The binder in this example covers a helical surface on an Hpt domain-containing protein from Hyphomicrobiales. One stretch of that surface mixes phenylalanine, methionine and leucine with several arginines, while another is rich in glycine and alanine. The binder is a nanobody (VHH) of 123 residues.

Target sequence: MNDVPEVSTAEVAGEETFQARMTELRRRFVERTRRDADLVRTFTSRLERGEPLAGDLLRDLARTAHGLSGAAGVFGFEAISEAAHRLERRVRRLDGDVGDPRPMLATLEAELEALWARADLV

Starting nanobody sequence: QVQLQESGGGLVQAGGSLRLSCTTSGLNSSSILVSWFRQAPGEEREFVGAIVAGEWLEDYADSVKGRFTISRDNAKNTFYLQMNSLKTEDTAVYYCAARHNGGIASGLKVVYWGQGTQVTVSS

Here is the predicted structure of the unmutated complex.
Amino acid sequence: MNDVPEVSTAEVAGEETFQARMTELRRRFVERTRRDADLVRTFTSRLERGEPLAGDLLRDLARTAHGLSGAAGVFGFEAISEAAHRLERRVRRLDGDVGDPRPMLATLEAELEALWARADLV
Amino acid sequence: QVQLQESGGGLVQAGGSLRLSCTTSGLNSSSILVSWFRQAPGEEREFVGAIVAGEWLEDYADSVKGRFTISRDNAKNTFYLQMNSLKTEDTAVYYCAARHNGGIASGLKVVYWGQGTQVTVSS
Repeated sequence: MNDVPEVSTAEVAGEETFQARMTELRRRFVERTRRDADLVRTFTSRLERGEPLAGDLLRDLARTAHGLSGAAGVFGFEAISEAAHRLERRVRRLDGDVGDPRPMLATLEAELEALWARADLV
Repeated sequence: QVQLQESGGGLVQAGGSLRLSCTTSGLNSSSILVSWFRQAPGEEREFVGAIVAGEWLEDYADSVKGRFTISRDNAKNTFYLQMNSLKTEDTAVYYCAARHNGGIASGLKVVYWGQGTQVTVSS
């Protein structure tokens, strides 16, 4: 208690309220990632069966990866954010490139599983 | 060097609508959380709503759900709070706040606040 901030009491209270809301938003982020993982697994399963990469599924995956990358970054989950970003870039380039997104899908799945193993919130 | 500036407050009759703007500068990351808070005289600052990574995650206080919506215009570095069906209880100073990612990983909590804009809802 030796360092007293120069900021007003209202600013301190605002910071505490913001932090409480951040805790709830983080919980919702973790919960949402399970739904994102279902989409990722669906895409992986289709690729394993040799099914064509349908445009609607590619757009859904790209959109999901984009949002997950940004949201993970907000909450400081940099490995998840980077894995999702790499997946997004790959998926958006598949229209003229026969590259294989499966390694990036596997990496993202692994990072999400590590998140859930550490998050006793679930 | 991050700056937030609210605008668009004013006097409005109950049942009316108002749109607040929060113009940001010094924020160049897509990994941003923007939220709105409000504070009525003699009360603590209260959460209104937040948006994360565009529309990936949205959250609103129960008192404003269905009436208020947060949106973003990335081209203008501006976030909006659209307020519909306003009530006298919505009278407050409204603040935008932003968190740039530098939080848990860096050990620093970096929250930037605007200066506030007054919204007054008359009966």

Residues are numbered sequentially along each chain, not by an antibody convention. At the outset, the nanobody's CDR2 loop lies against the target between Arg21 and Arg32 and between Gly67 and Phe75. CDR1, CDR3 and the framework gather around the target's Phe18.

All structures and outcomes described here are computed, not measured, and come from assessing predicted interfaces. Each trial makes one mutation in the running best, initially the starting nanobody, and is compared with it.

## Trial 1: Leu33 to Val

The first mutation changes leucine 33 to valine in CDR1, where the leucine rests against the target's Phe18, Met22 and Val74. No real change is expected, and the running best stays. Valine keeps Phe18 and Met22 but loses Val74, while the binder's Ser31 picks up Val74 and its Ser35 meets Phe18. These neighbors may compensate for the shorter side chain.

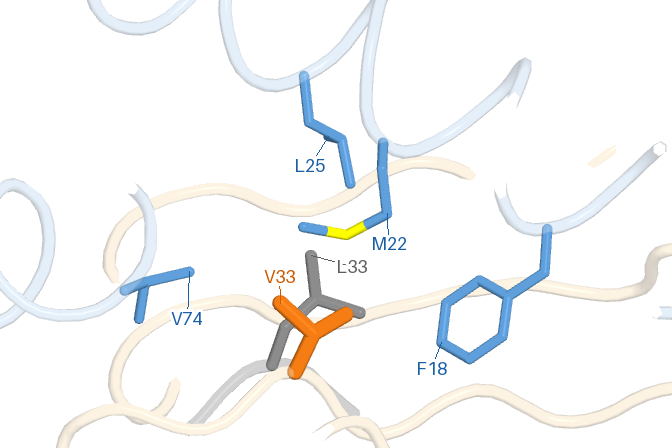
Leucine 33 (gray) to valine (orange), with the target's Phe18, Met22, Leu25 and Val74 in blue. Dashes in these pictures mark polar contacts in a single prediction; the text follows the consensus of the predictions, so the two can differ.

## Trial 2: Glu58 to Gly

Glutamate 58 of CDR2 makes a backbone hydrogen bond to the target's Arg28. Changing it to glycine is expected to make little difference, so glutamate stays. The bond survives, with some rearrangement of contacts elsewhere. A main-chain bond needs no particular side chain, which probably explains the tolerance.

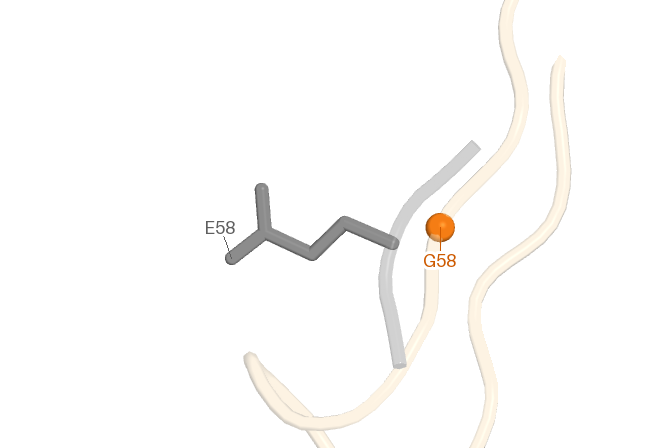
Glutamate 58 to glycine, with no target residue near enough to be drawn.

## Trial 3: Leu33 to Ser

This trial changes leucine 33 to serine at its contact with the target's Phe18, Met22 and Val74. The mutation is expected to hurt and is dropped. The nanobody can no longer be placed reliably on the target. Since valine is tolerated, the likely problem is that serine is both small and polar, a poor partner for this greasy patch.

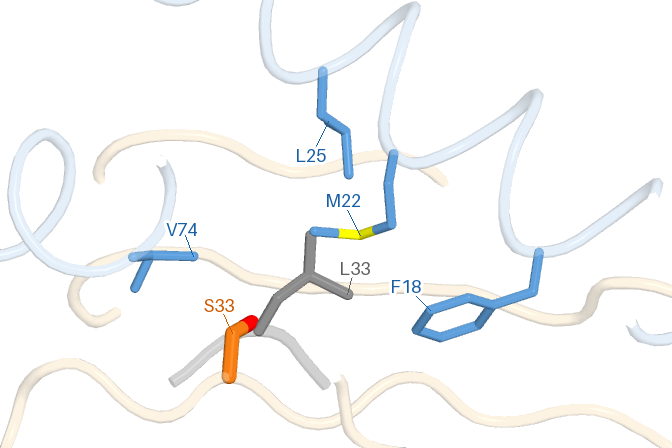
Leucine 33 to serine, beside the target's Phe18, Met22, Leu25 and Val74.

## Trial 4: Leu57 to Arg

In CDR2, leucine 57 lies against the target's Leu25 and Arg28. The mutation of leucine 57 to arginine is expected to hurt badly, and leucine is retained. No dependable model of the complex emerges. A plausible cause is that a positive charge replaces a hydrophobic contact, close to the target's own positive Arg28 and Arg32.

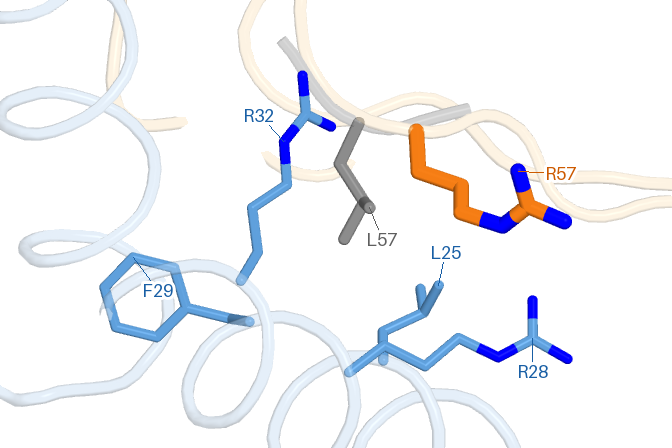
Leucine 57 to arginine, near the target's Leu25, Arg28, Phe29 and Arg32.

## Trial 5: Ala105 to Val

Alanine 105 in CDR3 has no consistent contact with the target. Changing alanine 105 to valine is expected to be neutral and is not kept. Valine finds no lasting partner either, so its extra carbons presumably add nothing to the interface.

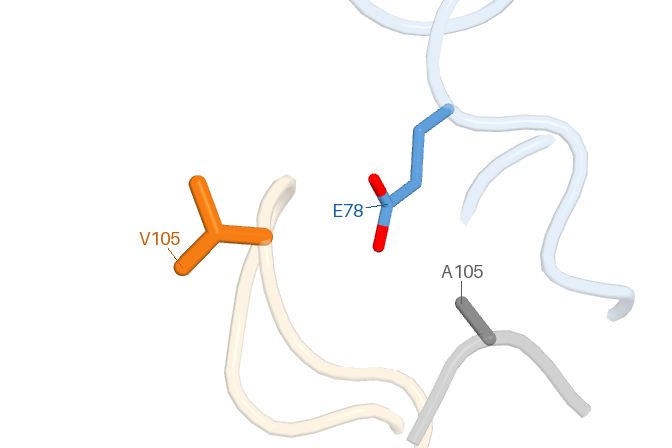
Alanine 105 to valine near the target's Glu78, with the old binder superimposed on the new pose.

## Trial 6: Leu57 to Lys

Here the mutation is leucine 57 to lysine, at the contact with the target's Leu25 and Arg28. It is expected to hurt severely and is discarded. As with arginine, the binder's placement becomes uncertain. The two side chains differ in shape but share a positive charge, which suggests that this charge is unwelcome here.

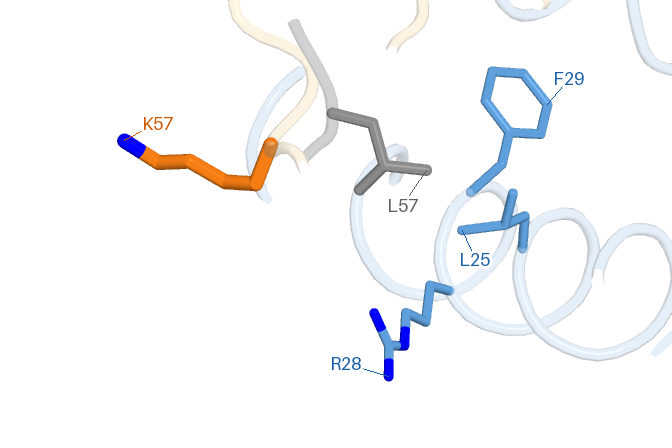
Leucine 57 to lysine, with the target's Leu25, Arg28 and Phe29.

## Trial 7: Lys109 to Ser

Lysine 109 of CDR3 only grazes the target's Glu15. With lysine 109 changed to serine, predicted binding is about the same, and the running best stands. Serine makes an equally faint contact with the target's Gln19. Although lysine and glutamate carry opposite charges, so marginal an encounter seems to contribute little.

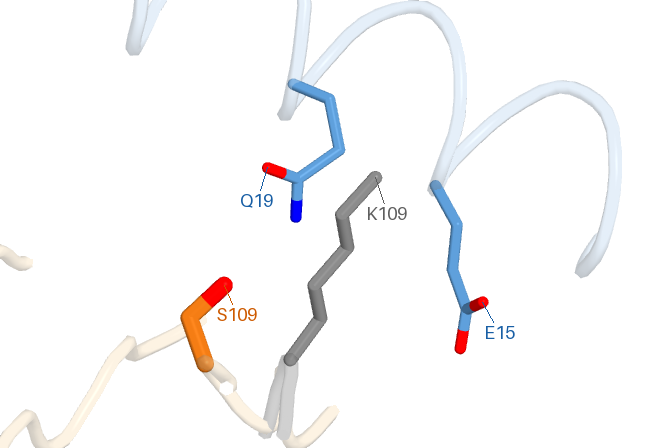
Lysine 109 to serine, near the target's Glu15 and Gln19.

## Trial 8: Arg99 to Leu

The next mutation is arginine 99 to leucine in CDR3, where the arginine leans on the target's Phe18 and Met22. It is expected neither to help nor to hurt, and is set aside.

Leucine retains only Phe18, and the nanobody shifts. Its Phe47 takes over Phe18 and Met22 from Leu33, its Tyr60 gains a backbone hydrogen bond to the target's Arg21, and its Asn101 loses one to the backbone of Gly73. The gains and losses appear to cancel.

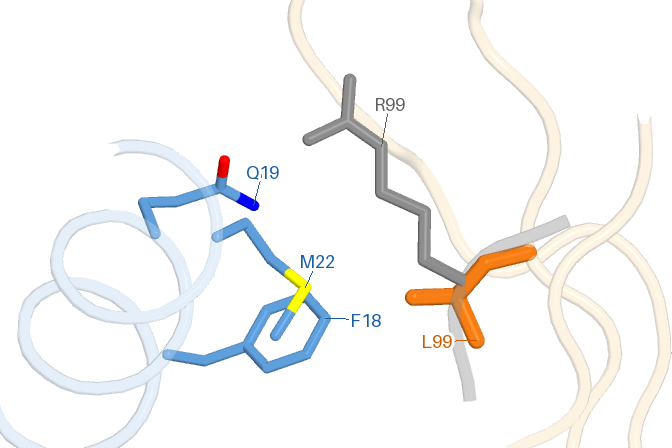
Arginine 99 to leucine, beside the target's Phe18, Gln19 and Met22.

## Trial 9: Val52 to Trp

Valine 52 of CDR2 nestles against the target's Ala71, Val74 and Phe75. Changing valine 52 to tryptophan is expected to hurt greatly, so valine remains. The prediction fails to settle on a credible complex. Both residues are hydrophobic, making size the likely issue: the large indole ring probably cannot fit the space that valine occupies.

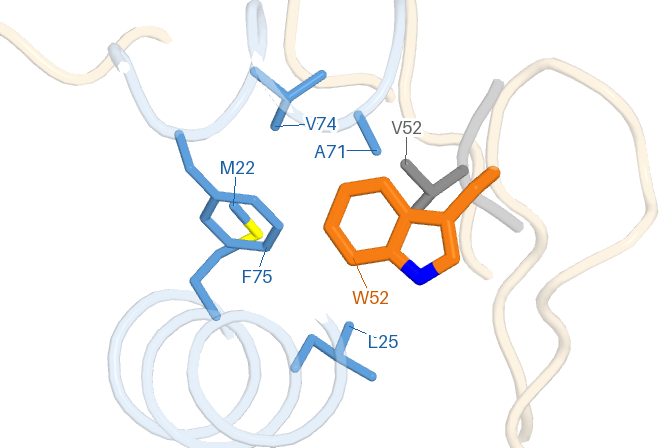
Valine 52 to tryptophan, among the target's Met22, Leu25, Ala71, Val74 and Phe75.

## Trial 10: Asn101 to Leu

Asparagine 101 in CDR3 touches the target's Gly73 and hydrogen-bonds to its backbone and to Glu78. The mutation of asparagine 101 to leucine is expected to hurt and is not adopted. The resulting pose is too uncertain to read contacts from. Leucine is similar in size, but its side chain cannot form hydrogen bonds and may be ill suited beside a carboxylate.

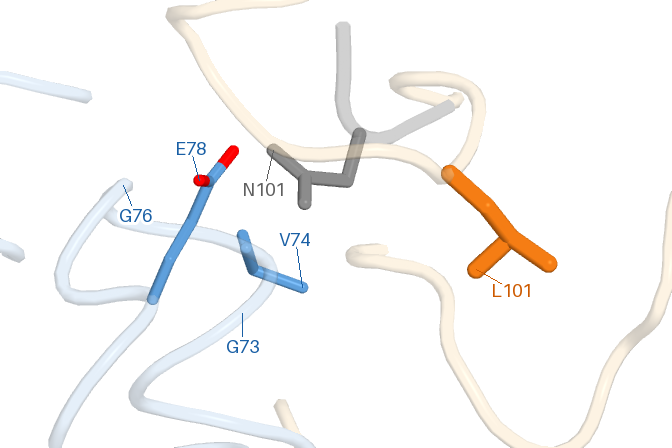
Asparagine 101 to leucine, near the target's Gly73, Val74, Gly76 and Glu78.

## Trial 11: Leu57 to Ala

Changing leucine 57 to alanine shortens the side chain that meets the target's Leu25 and Arg28. This is expected to hurt, though less than arginine or lysine, and leucine stays. Again the binder has no reliable placement. Because alanine adds no charge, the series suggests two separate costs: losing leucine's hydrophobic bulk, and bringing in a positive group.

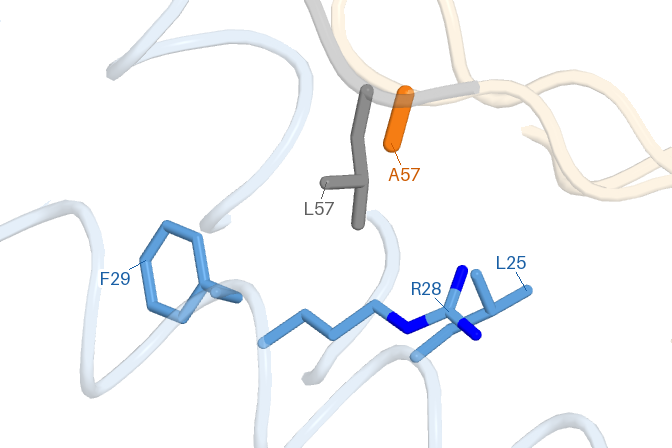
Leucine 57 to alanine, with the target's Leu25, Arg28 and Phe29.

## Trial 12: Arg99 to Asn

This trial changes arginine 99 to asparagine, at the contact with the target's Phe18 and Met22. The expected effect is negligible, and the running best is unchanged. Asparagine keeps Phe18, while the binder's Leu108 moves in on Met22. With charged, hydrophobic and neutral polar residues all faring alike, position 99 seems undemanding.

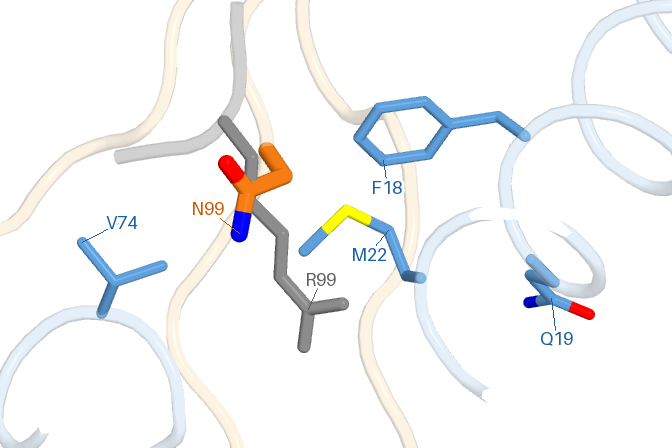
Arginine 99 to asparagine, near the target's Phe18, Gln19, Met22 and Val74.

## Trial 13: Ser31 to Gly

Serine 31 in CDR1 brushes the target's Ser69, Gly70, Gly73 and Val74. Changing serine 31 to glycine leaves predicted binding much as it was, so serine is kept. Glycine skims only Val74, and the binder's Asn101 loses its bond to the Gly73 backbone. Neither that bond alone nor the serine's light contacts appear essential.

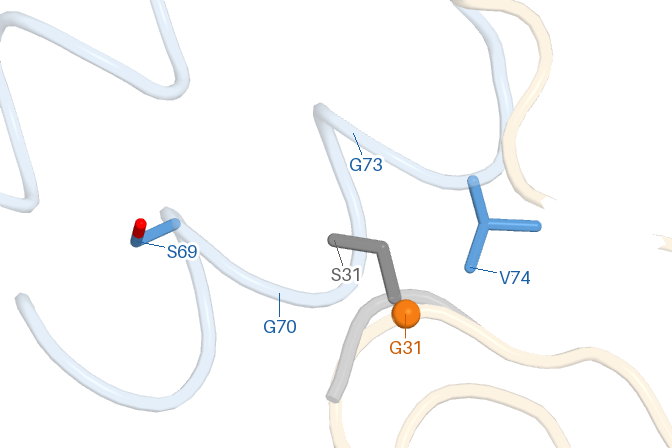
Serine 31 to glycine, beside the target's Ser69, Gly70, Gly73 and Val74.

## Trial 14: Val111 to Leu

Valine 111 in CDR3 sits against the target's Phe18. The mutation of valine 111 to leucine is expected to help, and this design becomes the running best. Leucine holds the same partner, while two framework residues gain contacts: Phe37 with the target's Gly14, and Arg45 with Ala10. The longer side chain may fit the aromatic ring better and let the framework settle against this helix.

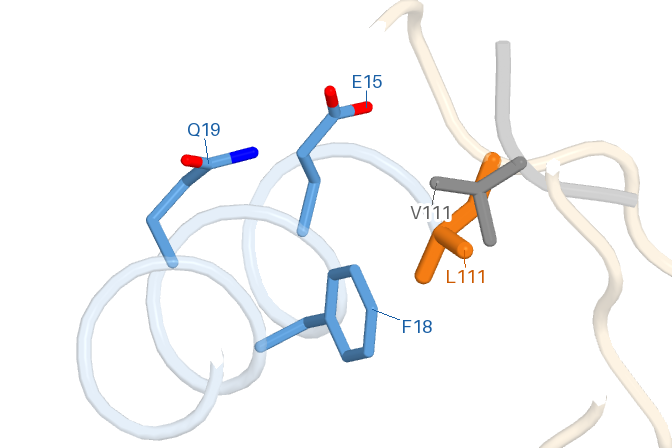
Valine 111 to leucine, with the target's Glu15, Phe18 and Gln19.

## Trial 15: Trp56 to Asp

In the running best, now carrying Leu111, tryptophan 56 of CDR2 contacts the target's Phe29, Arg32, Gly67, Leu68 and Ala71, with a backbone hydrogen bond to Arg32. Changing tryptophan 56 to aspartate is expected to have little effect and is not kept.

Aspartate retains only a faint contact with Arg32. The contacts do not explain why so large a loss costs so little, although a negative charge near the target's arginines might offset it.

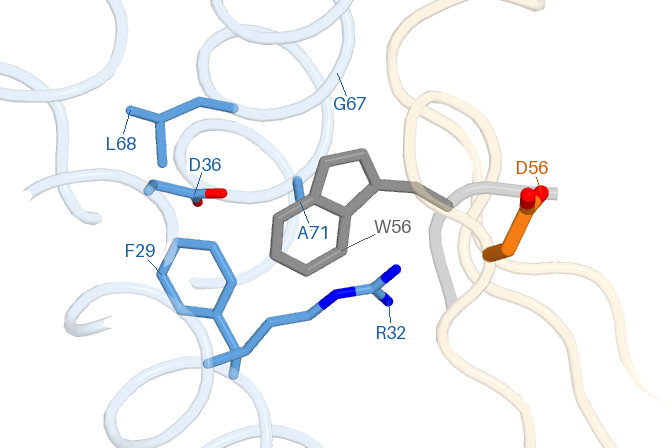
Tryptophan 56 to aspartate, among the target's Phe29, Arg32, Asp36, Gly67, Leu68 and Ala71.

## Trial 16: Trp56 to Tyr

The mutation here is tryptophan 56 to tyrosine, at the same site among the target's Phe29, Arg32, Gly67, Leu68 and Ala71. It is expected to help and joins Leu111 in the running best.

Tyrosine preserves all those contacts and the backbone bond, and adds a hydrogen bond to the target's Asp36. Its ring can cover the hydrophobic surface while its hydroxyl reaches a polar partner. Since aspartate matched tryptophan, the gain probably owes more to this combination than to bulk alone.

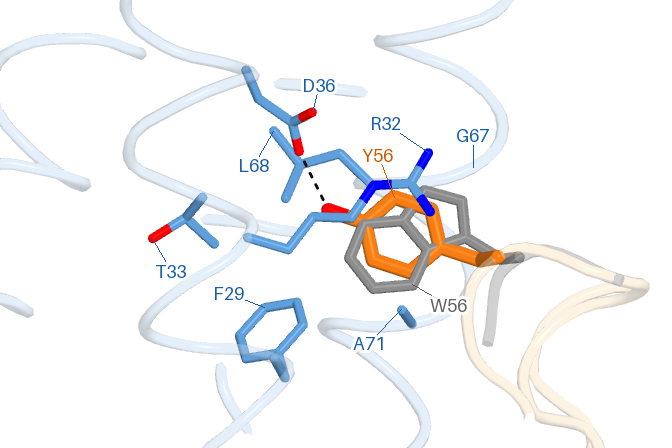
Tyrosine in place of tryptophan 56, with target residues including Phe29, Arg32, Asp36, Leu68 and Ala71.

## Trial 17: Tyr56 to Ile

Changing tyrosine 56 to isoleucine replaces the residue that spans the target's Phe29, Arg32, Gly67, Leu68 and Ala71 and bonds to Asp36. The mutation is expected to hurt, and tyrosine stays.

Isoleucine keeps Gly67, Ala71 and the backbone bond to Arg32, but loses Phe29, Leu68 and Asp36. Elsewhere, the binder's Ser31 loses its hydrogen bond to the Gly70 backbone, and Asp59 its salt bridge to Arg28. Hydrophobic character alone apparently cannot replace tyrosine's reach and hydroxyl.

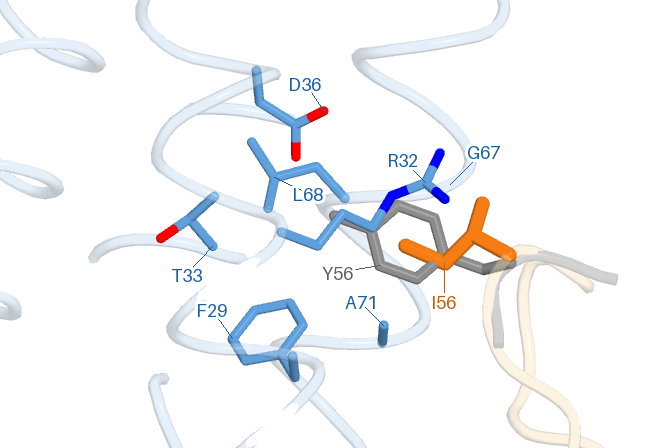
Tyrosine 56 to isoleucine, with target residues including Phe29, Arg32, Asp36, Gly67 and Ala71.

## Trial 18: Leu33 to Ile

In the running best, leucine 33 touches the target's Phe18 and Val74 but no longer Met22. Changing leucine 33 to isoleucine is expected to help, and the mutation is carried forward.

Isoleucine reaches Met22 as well as Phe18 and Val74. The binder's Phe47 gains the target's Thr17, although Asp59 loses its salt bridge to Arg28. Isoleucine branches next to the backbone like valine but is as large as leucine, a shape that probably suits this patch better than either.

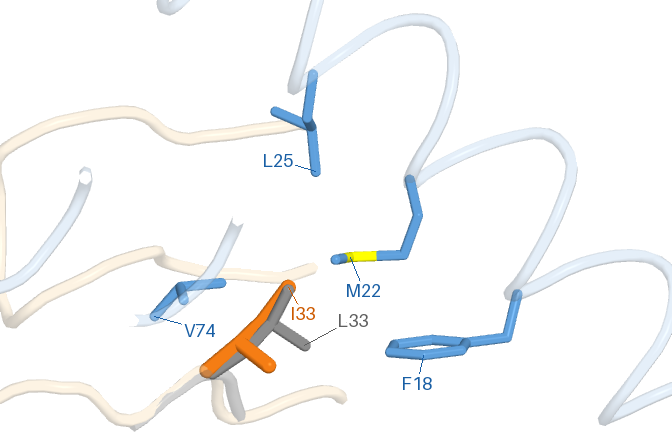
Leucine 33 to isoleucine, beside the target's Phe18, Met22, Leu25 and Val74.

## The resulting design

The best design overall combines valine 111 to leucine, tryptophan 56 to tyrosine and leucine 33 to isoleucine. It is predicted to bind far better than the starting nanobody, and its interface is modelled with confidence.

Final sequence: QVQLQESGGGLVQAGGSLRLSCTTSGLNSSSIIVSWFRQAPGEEREFVGAIVAGEYLEDYADSVKGRFTISRDNAKNTFYLQMNSLKTEDTAVYYCAARHNGGIASGLKVLYWGQGTQVTVSS

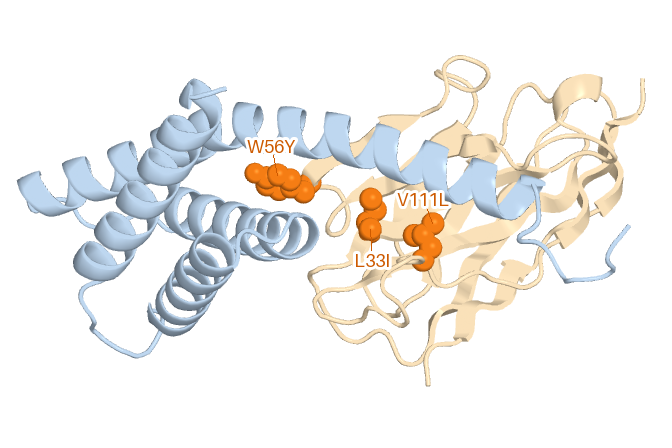
The final complex, with the target in pale blue, the binder in pale orange and the mutated side chains as orange spheres.

## What this target wants from a binder

The predictions favor well-fitted hydrophobic side chains around the target's Phe18. Isoleucine does best among those tried at binder position 33, reaching Met22 and Val74 too, and leucine outdoes valine at 111. The framework's Phe37, Arg45 and Phe47 extend the contact along the same helix, though they were never varied.

In CDR2, the predictions favor a compact valine at 52 against the target's Ala71, Val74 and Phe75, and leucine at 57 beside Arg28. At 56 they prefer tyrosine, which pairs ring contacts with a hydrogen bond to Asp36. Position 58 contributes through its backbone, and the untested Asp59 keeps a salt bridge to the target's Arg21.

The changes predicted to be most damaging are a positive charge at 57 and a bulky ring at 52. Serine at 33, alanine at 57, isoleucine in place of Tyr56 and leucine at 101 are also disfavored, although Asn101's early hydrogen bonds are not among the final design's contacts. Positions 31, 58, 99, 105 and 109 tolerate the substitutions tried, with no predicted gain.